# Designing a minibinder against complement factor H

The target is complement factor H, a regulator of the complement system, from Archelosauria; the sequence may cover only part of the protein. Its site spans short strands and loops, with a hydrophobic patch beside a pair of glutamates.

Target sequence: MIGSRKIECIDGEWTSSPSCIEEEKTCGLPPLITKGSAVNIVHHQYVHGDIVEYECEENYVMTGPKTVNCLSGEWTSLPSCAGKLFR

Starting binder, 94 residues: SFKEISEEQLKEAREDFGIIANIIIAEFNSPESREFGNYIVERGIQLLGRRGKRGLELLERFQENIRSLVSEKNQKIVDERFNRIIDIKKKALQ

The predicted pose of the binder on its target:
Amino acid sequence: MIGSRKIECIDGEWTSSPSCIEEEKTCGLPPLITKGSAVNIVHHQYVHGDIVEYECEENYVMTGPKTVNCLSGEWTSLPSCAGKLFR
Amino acid sequence: SFKEISEEQLKEAREDFGIIANIIIAEFNSPESREFGNYIVERGIQLLGRRGKRGLELLERFQENIRSLVSEKNQKIVDERFNRIIDIKKKALQ
């Protein structure tokens, strides 16, 4: 990489450039959702390939996938929780 | 239920989560650790306010996960603060 961005991505190797593996692989933390939660938080920072399972609170029904993935710095679609008895 | 946890108890829990968050921020000393510290407070309060026994179970898992991420020296402090928060939740479930 001639531009500074690519130099950041190789820090972990000999190649003389600081690596920024973080740019593509890090999603941070699983987003908080309303009336639901991630089941486990086992890392302080999530990377490409990590998977997180969500669940809804009692009396809320999940819409969307219960598992989400960190792919290239972005979480895949999150579930949402809708109340069936809550008014 | 949310009504079973007083504003005073929520304030105490937020202070305890804040201490846990500060431990995480100091331990890793990075921008990511500050974000994680804020997350600990937000997720912790959300789990504390979740009704039923499942909220307690998830808080206990959260404690286990946080303690596994910090040095042995800090595990005791994390456990002490989490135990105070968990006691609040257990009393609300009685």

The binder's second helix lays Phe36 and Tyr39 against the patch formed by the target's Leu29, Pro30, Leu32 and Ile41. Its third helix follows target residues Val39 to Val42, while its Arg50 and Arg54 form salt bridges with the target's Glu55.

All structures and outcomes here are computed, not measured. Each round alters the current lead, the best design so far.

## Round 1

True or false: changing Glu32 to Asp and Leu47 to Ile strengthens binding.

Prediction: False; binding gets much weaker. In the current lead, these second-helix residues only graze the target's Gln45 and Ser37, respectively. The variant cannot be placed reliably on the target, which such light contacts do not explain.

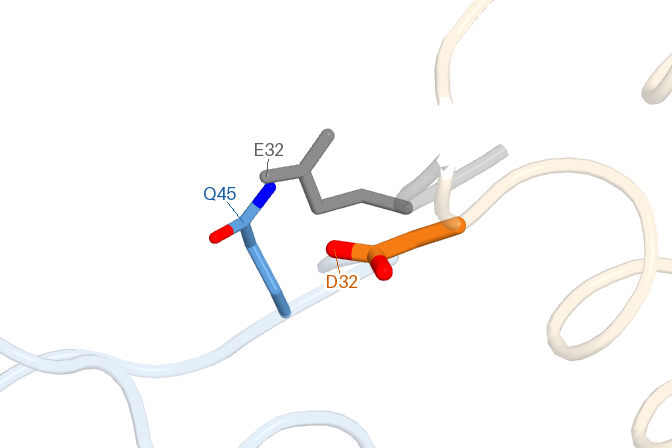
Binder Glu32 to Asp near target Gln45, with the old side chain gray, the new one orange and the target blue. In every panel, a dashed line is a polar contact in that particular model; the discussion ignores those that don't recur across predictions.

## Round 2

Would swapping the current lead for the variant with Gln46 to Glu and Arg61 to Leu improve our hit?

Prediction: No, a setback. On the second helix, Gln46 hydrogen-bonds to the backbone of target Ile33, whereas Glu puts a negative charge near target Glu57, probably causing repulsion. Leu61 on the third helix rests against target Asn40, but the binder's Arg50 loses its salt bridge.

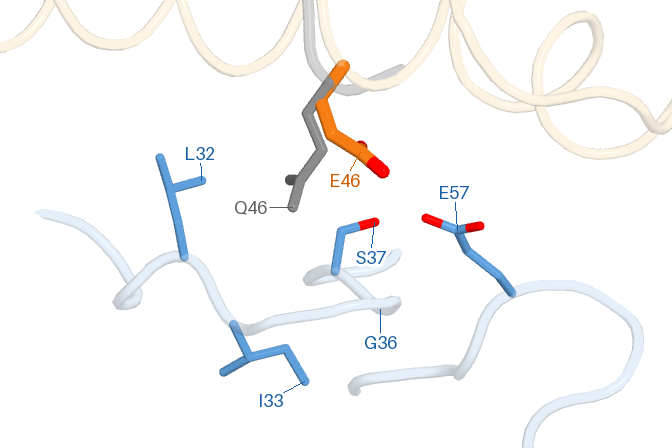
Binder Gln46 to Glu, with target Ile33, Gly36, Ser37 and Glu57.

## Round 3

Does changing Tyr39 to Leu and Leu47 to Met reduce the binder's affinity?

Prediction: Yes, sharply, and no dependable binding arrangement emerges. Tyr39 covers the hydrophobic patch and hydrogen-bonds to the backbone of target Pro30. Leucine has neither its ring nor its hydroxyl, a likely cause, although the replacement at the peripheral position 47 may contribute.

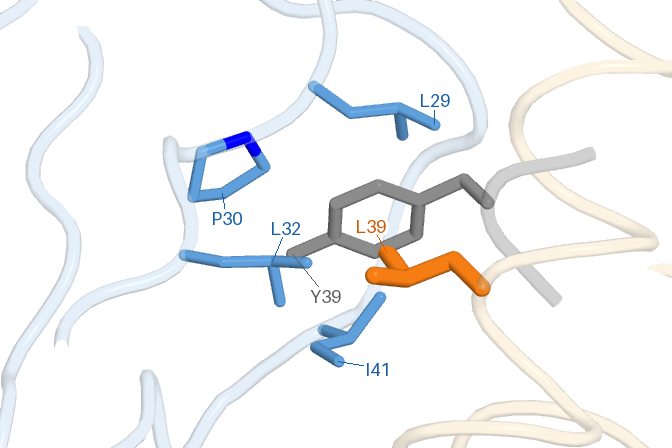
Binder Tyr39 to Leu, with target Leu29, Pro30, Leu32 and Ile41.

## Round 4

True or false: changing Phe36 to Ile and Phe62 to Trp strengthens binding.

Prediction: False; binding gets far weaker, with no convincing fit to the target. Phe36 lies against target Leu29, Ile41 and His44, and Phe62 reaches the same Ile41 from the third helix. Shrinking one side chain while enlarging the other may spoil their shared packing.

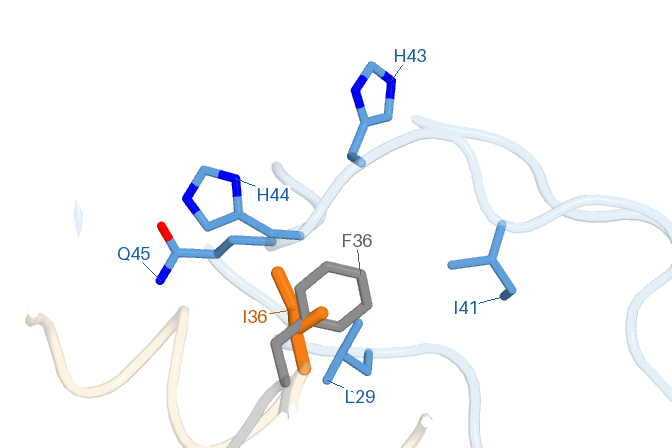
Binder Phe36 to Ile, overlaid on the earlier design's pose, with target Leu29, Ile41 and His44.

## Round 5

Would adopting Ser30 to Thr and Arg43 to Leu improve our hit?

Prediction: Yes, an improvement. On the second helix, Arg43 touches target Ile41 and hydrogen-bonds to the backbone of target Ala38. Leucine trades these for contact with target Leu32, and an uncharged side chain may suit this greasy surface better. The binder's Gln46 and Arg61 also gain hydrogen bonds to the target backbone, at Gly36 and Val39. Binder position 30, in a loop, makes no lasting contact either way. Both replacements carry forward.

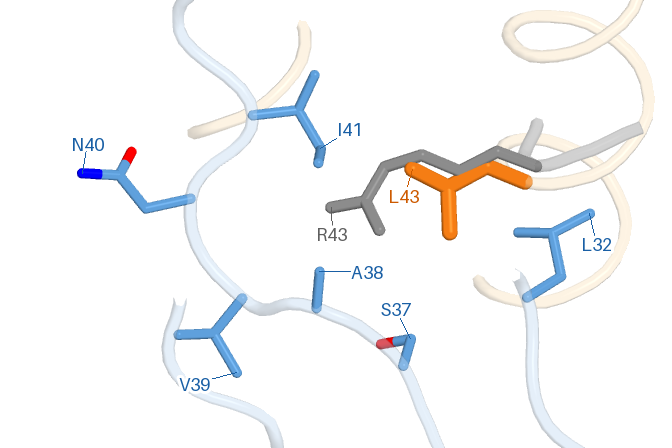
Binder Arg43 to Leu, with target Leu32, Ala38 and Ile41.

## Round 6

Does changing Glu42 to Arg and Asn65 to Arg reduce the binder's affinity?

Prediction: Yes, greatly. Asn65, on the third helix, hydrogen-bonds to the target's Asn40 and the backbone of its Ile41; arginine keeps only a contact with target Val42. The binder's Arg61 also loses its hold. Arg42, on the second helix, meets target Leu32 more fully than glutamate does, apparently too little compensation.

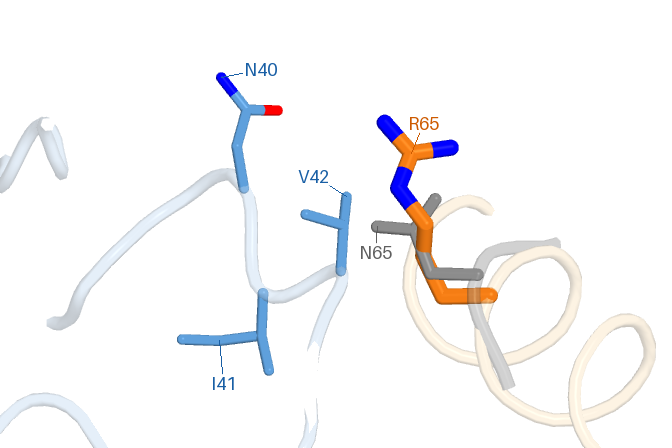
Binder Asn65 to Arg, with target Asn40, Ile41 and Val42.

## Round 7

True or false: changing Phe36 to Leu and Leu43 to Gly strengthens binding.

Prediction: False; binding gets much weaker, and the binder's placement becomes uncertain. Glycine removes the side chain that meets target Leu32 and may loosen the second helix. Leucine at 36 also offers the hydrophobic patch less surface than phenylalanine.

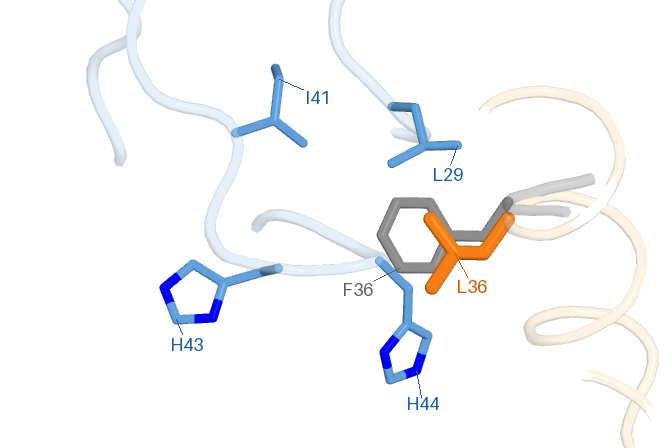
Binder Phe36 to Leu, with target Leu29, Ile41, His43 and His44.

## Round 8

Would swapping the current lead for the variant with Lys11 to Ala and Leu43 to Tyr improve our hit?

Prediction: Yes, an improvement. Tyr43 keeps the contact with target Leu32, extends to target Ala38 and Ile41, and hydrogen-bonds to the Ala38 backbone. It seems to combine leucine's uncharged packing with the bond that arginine makes here. The binder's Phe62 returns to target Ile41, and its Arg50 gains a hydrogen bond to target Ser37. Position 11, on the first helix, has no persistent target contact, and its share is unknown. Both replacements carry forward.

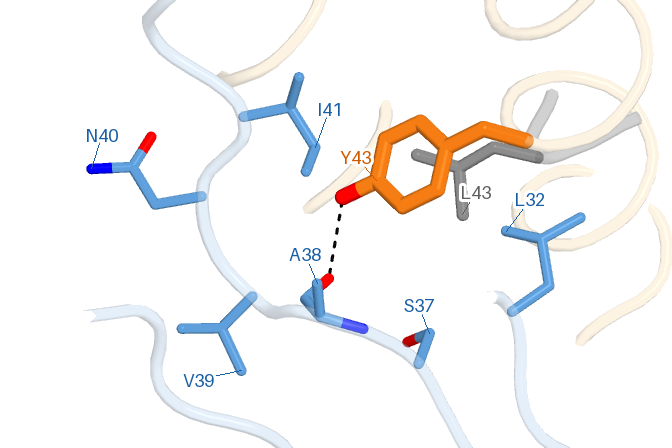
Binder Leu43 to Tyr, with target Leu32, Ala38 and Ile41.

## Round 9

Does changing Arg51 to Thr and Asn65 to Tyr reduce the binder's affinity?

Prediction: No, it leaves it about as is. Tyr65 gives up asparagine's hydrogen bonds but lies against target Val42 and His43 and bonds to the backbone of target His44, plausibly an even trade. Thr51, in a binder loop, only brushes target Glu58. The current lead stays.

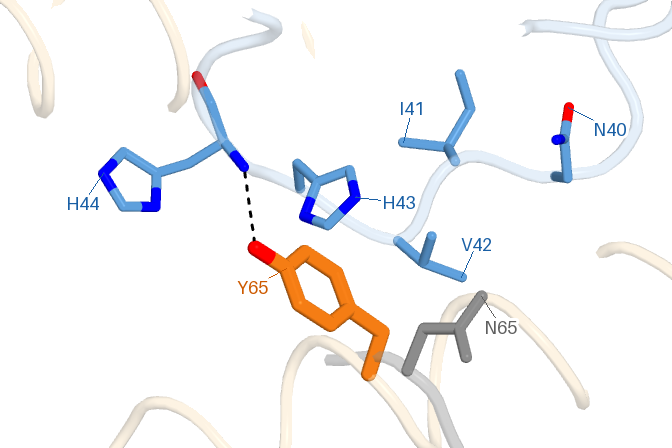
Binder Asn65 to Tyr, with target Asn40 through His44.

## Round 10

True or false: changing Phe28 to Ile and Arg61 to Asn strengthens binding.

Prediction: False; binding gets weaker. Arg61 rests on target Asn40 and hydrogen-bonds to the backbone of target Val39. The shorter asparagine bonds only to Asn40, so lost reach may matter. On the first helix, Ile28 preserves phenylalanine's contact with target His44.

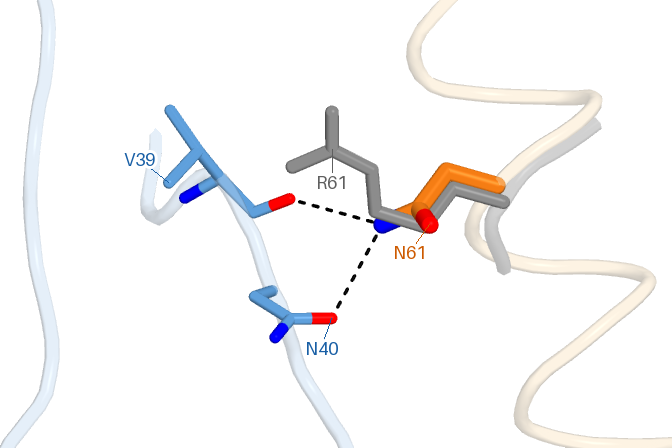
Binder Arg61 to Asn, with target Val39 and Asn40.

## Round 11

Would adopting Glu32 to Phe and Asn65 to Ile improve our hit?

Prediction: No, a large setback. Ile65 still touches target Ile41 and Val42, but its side chain cannot hydrogen-bond, suggesting that packing alone is insufficient here. Phe32 finds no stable partner, and the binder's Arg61 and Phe62 lose packing against target Asn40 and Ile41.

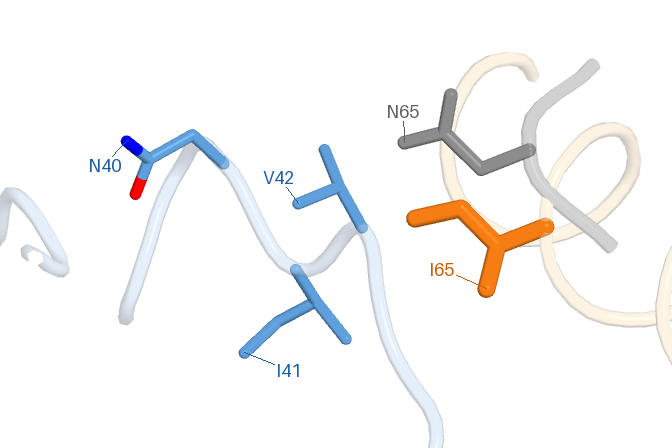
Binder Asn65 to Ile, with target Asn40, Ile41 and Val42.

## Round 12

Does changing Tyr43 to Trp and Gln46 to Met reduce the binder's affinity?

Prediction: Yes, by a wide margin. Both new side chains touch target Leu32, and tryptophan also reaches target Ile41, but the hydrogen bonds to the target backbone at Ala38 and Ile33 disappear. Hydrophobic bulk appears to be a poor substitute for them.

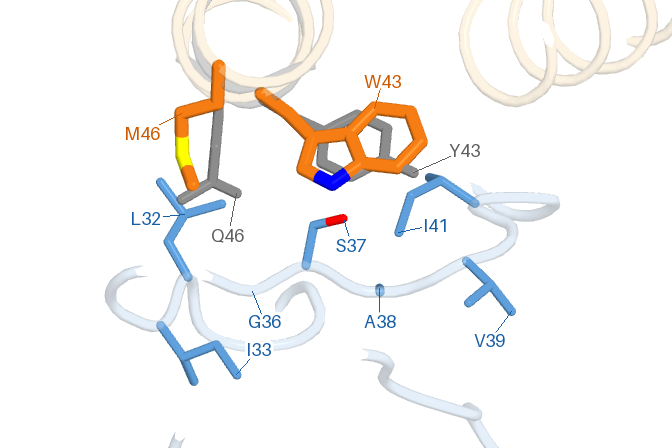
Binder Tyr43 to Trp and Gln46 to Met, with target Leu32, Ile33, Ala38 and Ile41.

## Round 13

True or false: changing Arg54 to Phe and Asn65 to Ala strengthens binding.

Prediction: False; binding gets far weaker. Phe54, on the third helix, touches target Val39 and Glu55 but cannot keep arginine's salt bridge. Ala65 reaches only target Val42 and makes no hydrogen bond. Either polar loss could account for the drop.

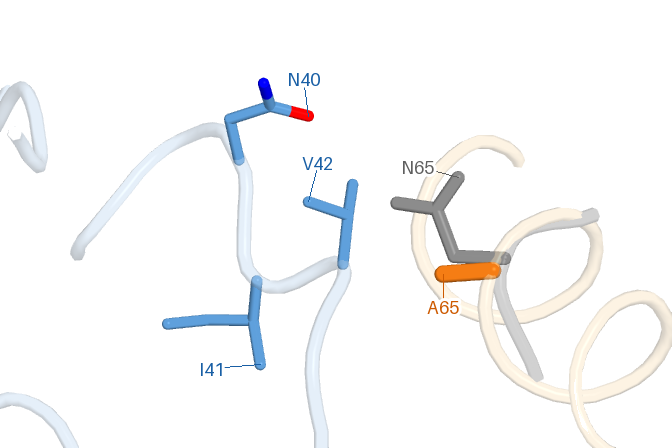
Binder Asn65 to Ala, with target Asn40, Ile41 and Val42.

## Round 14

Would swapping the current lead for the variant with Phe36 to Leu and Gln46 to His improve our hit?

Prediction: No, a setback. His46 exchanges the bond to target Ile33 for bonds to target Ser37 and the backbone of target Gly36. Leu36 still meets target Leu29 and His44. However, the binder's Phe28 and Tyr43 lose packing against target His44 and Ala38, which suggests a looser fit.

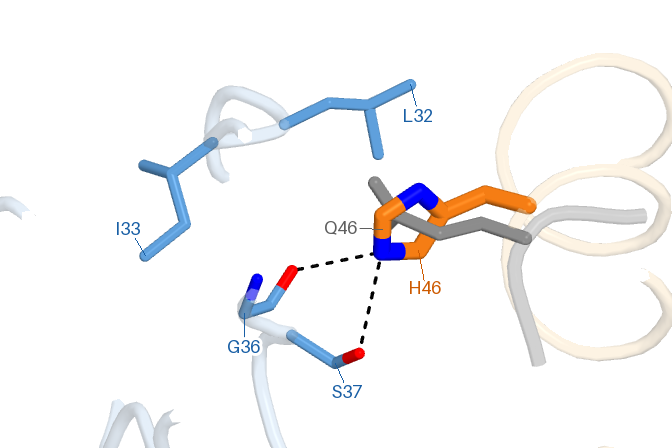
Binder Gln46 to His, with target Leu32, Ile33, Gly36 and Ser37.

## Round 15

Does changing Tyr43 to Lys and Leu69 to Met reduce the binder's affinity?

Prediction: Yes, steeply. Lys43 keeps most of tyrosine's contacts, including the backbone bond to target Ala38, but a flexible, charged chain probably suits the hydrophobic patch less well than a ring. The binder's Arg50 and Arg61 lose hydrogen bonds to target Ser37 and Val39. Met69, on the third helix, adds packing against target Val42 and His43 without rescuing the variant.

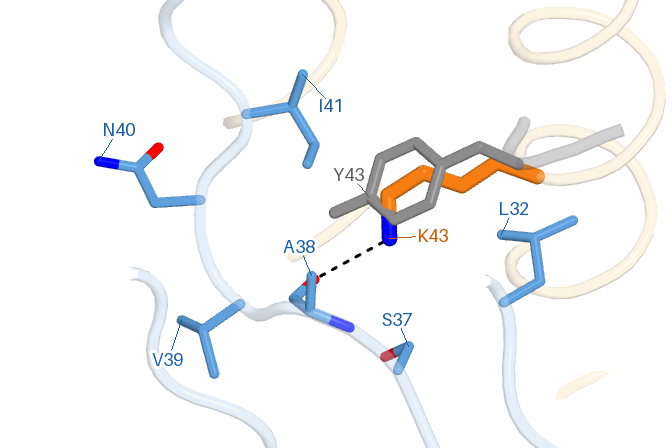
Binder Tyr43 to Lys, with target Leu32, Ala38 and Ile41.

## Round 16

True or false: changing Phe36 to Leu and Tyr43 to Pro strengthens binding.

Prediction: False; binding gets much weaker, and no trustworthy complex emerges. The second helix loses the rings that face target Leu29 and Leu32, along with the bond to target Ala38. Proline probably also distorts the helix.

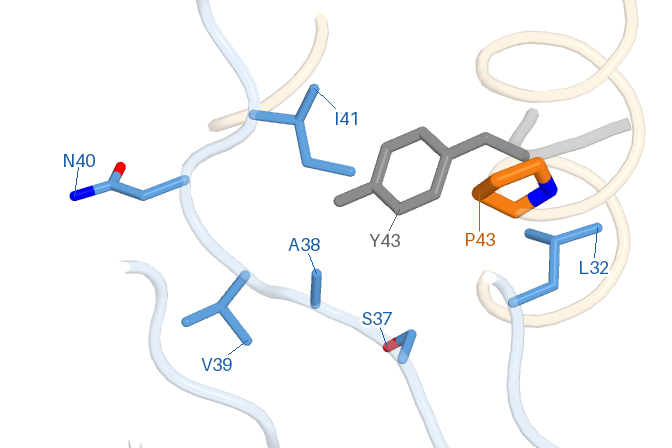
Binder Tyr43 to Pro, with target Leu32, Ala38 and Ile41.

## Which design comes out ahead?

The design from round 8 is the overall best and is predicted to bind far better than the start. It carries Lys11 to Ala, Ser30 to Thr and Arg43 to Tyr, of which only the last makes steady contact with the target.

Final sequence: SFKEISEEQLAEAREDFGIIANIIIAEFNTPESREFGNYIVEYGIQLLGRRGKRGLELLERFQENIRSLVSEKNQKIVDERFNRIIDIKKKALQ

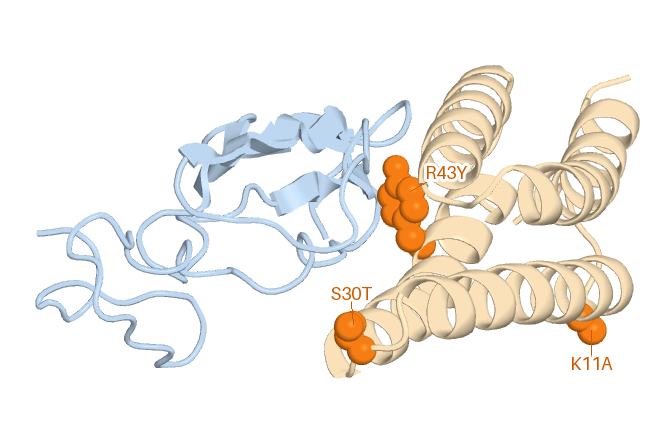
The final complex, with the target pale blue, the binder pale orange and side chains that differ from the start as orange spheres.

## What does this target want from a binder?

The predictions favor aromatic side chains over the hydrophobic patch, combined with hydrogen bonds to the target's exposed backbone. On the binder's second helix, that means Phe36 against target Leu29 and His44, and Tyr39, Tyr43 and Gln46 bonding to target Pro30, Ala38 and Ile33, respectively.

They also favor keeping the binder's positive Arg50 and Arg54 beside target Glu55, its hydrophobic Leu58 and Phe62 against target Val39 and Ile41, and its long Arg61 within reach of the Val39 backbone. Binder position 65 appears to need a side chain that bonds to the target backbone, as Asn and Tyr do.

The predictions disfavor charge, glycine, proline or tryptophan at binder position 43, negative charge near target Glu57, smaller aliphatic residues at binder positions 36 and 39, and giving up the hydrogen bonds of binder Gln46 or Asn65 for packing alone. Because every round pairs two replacements, these preferences for individual positions remain inferences.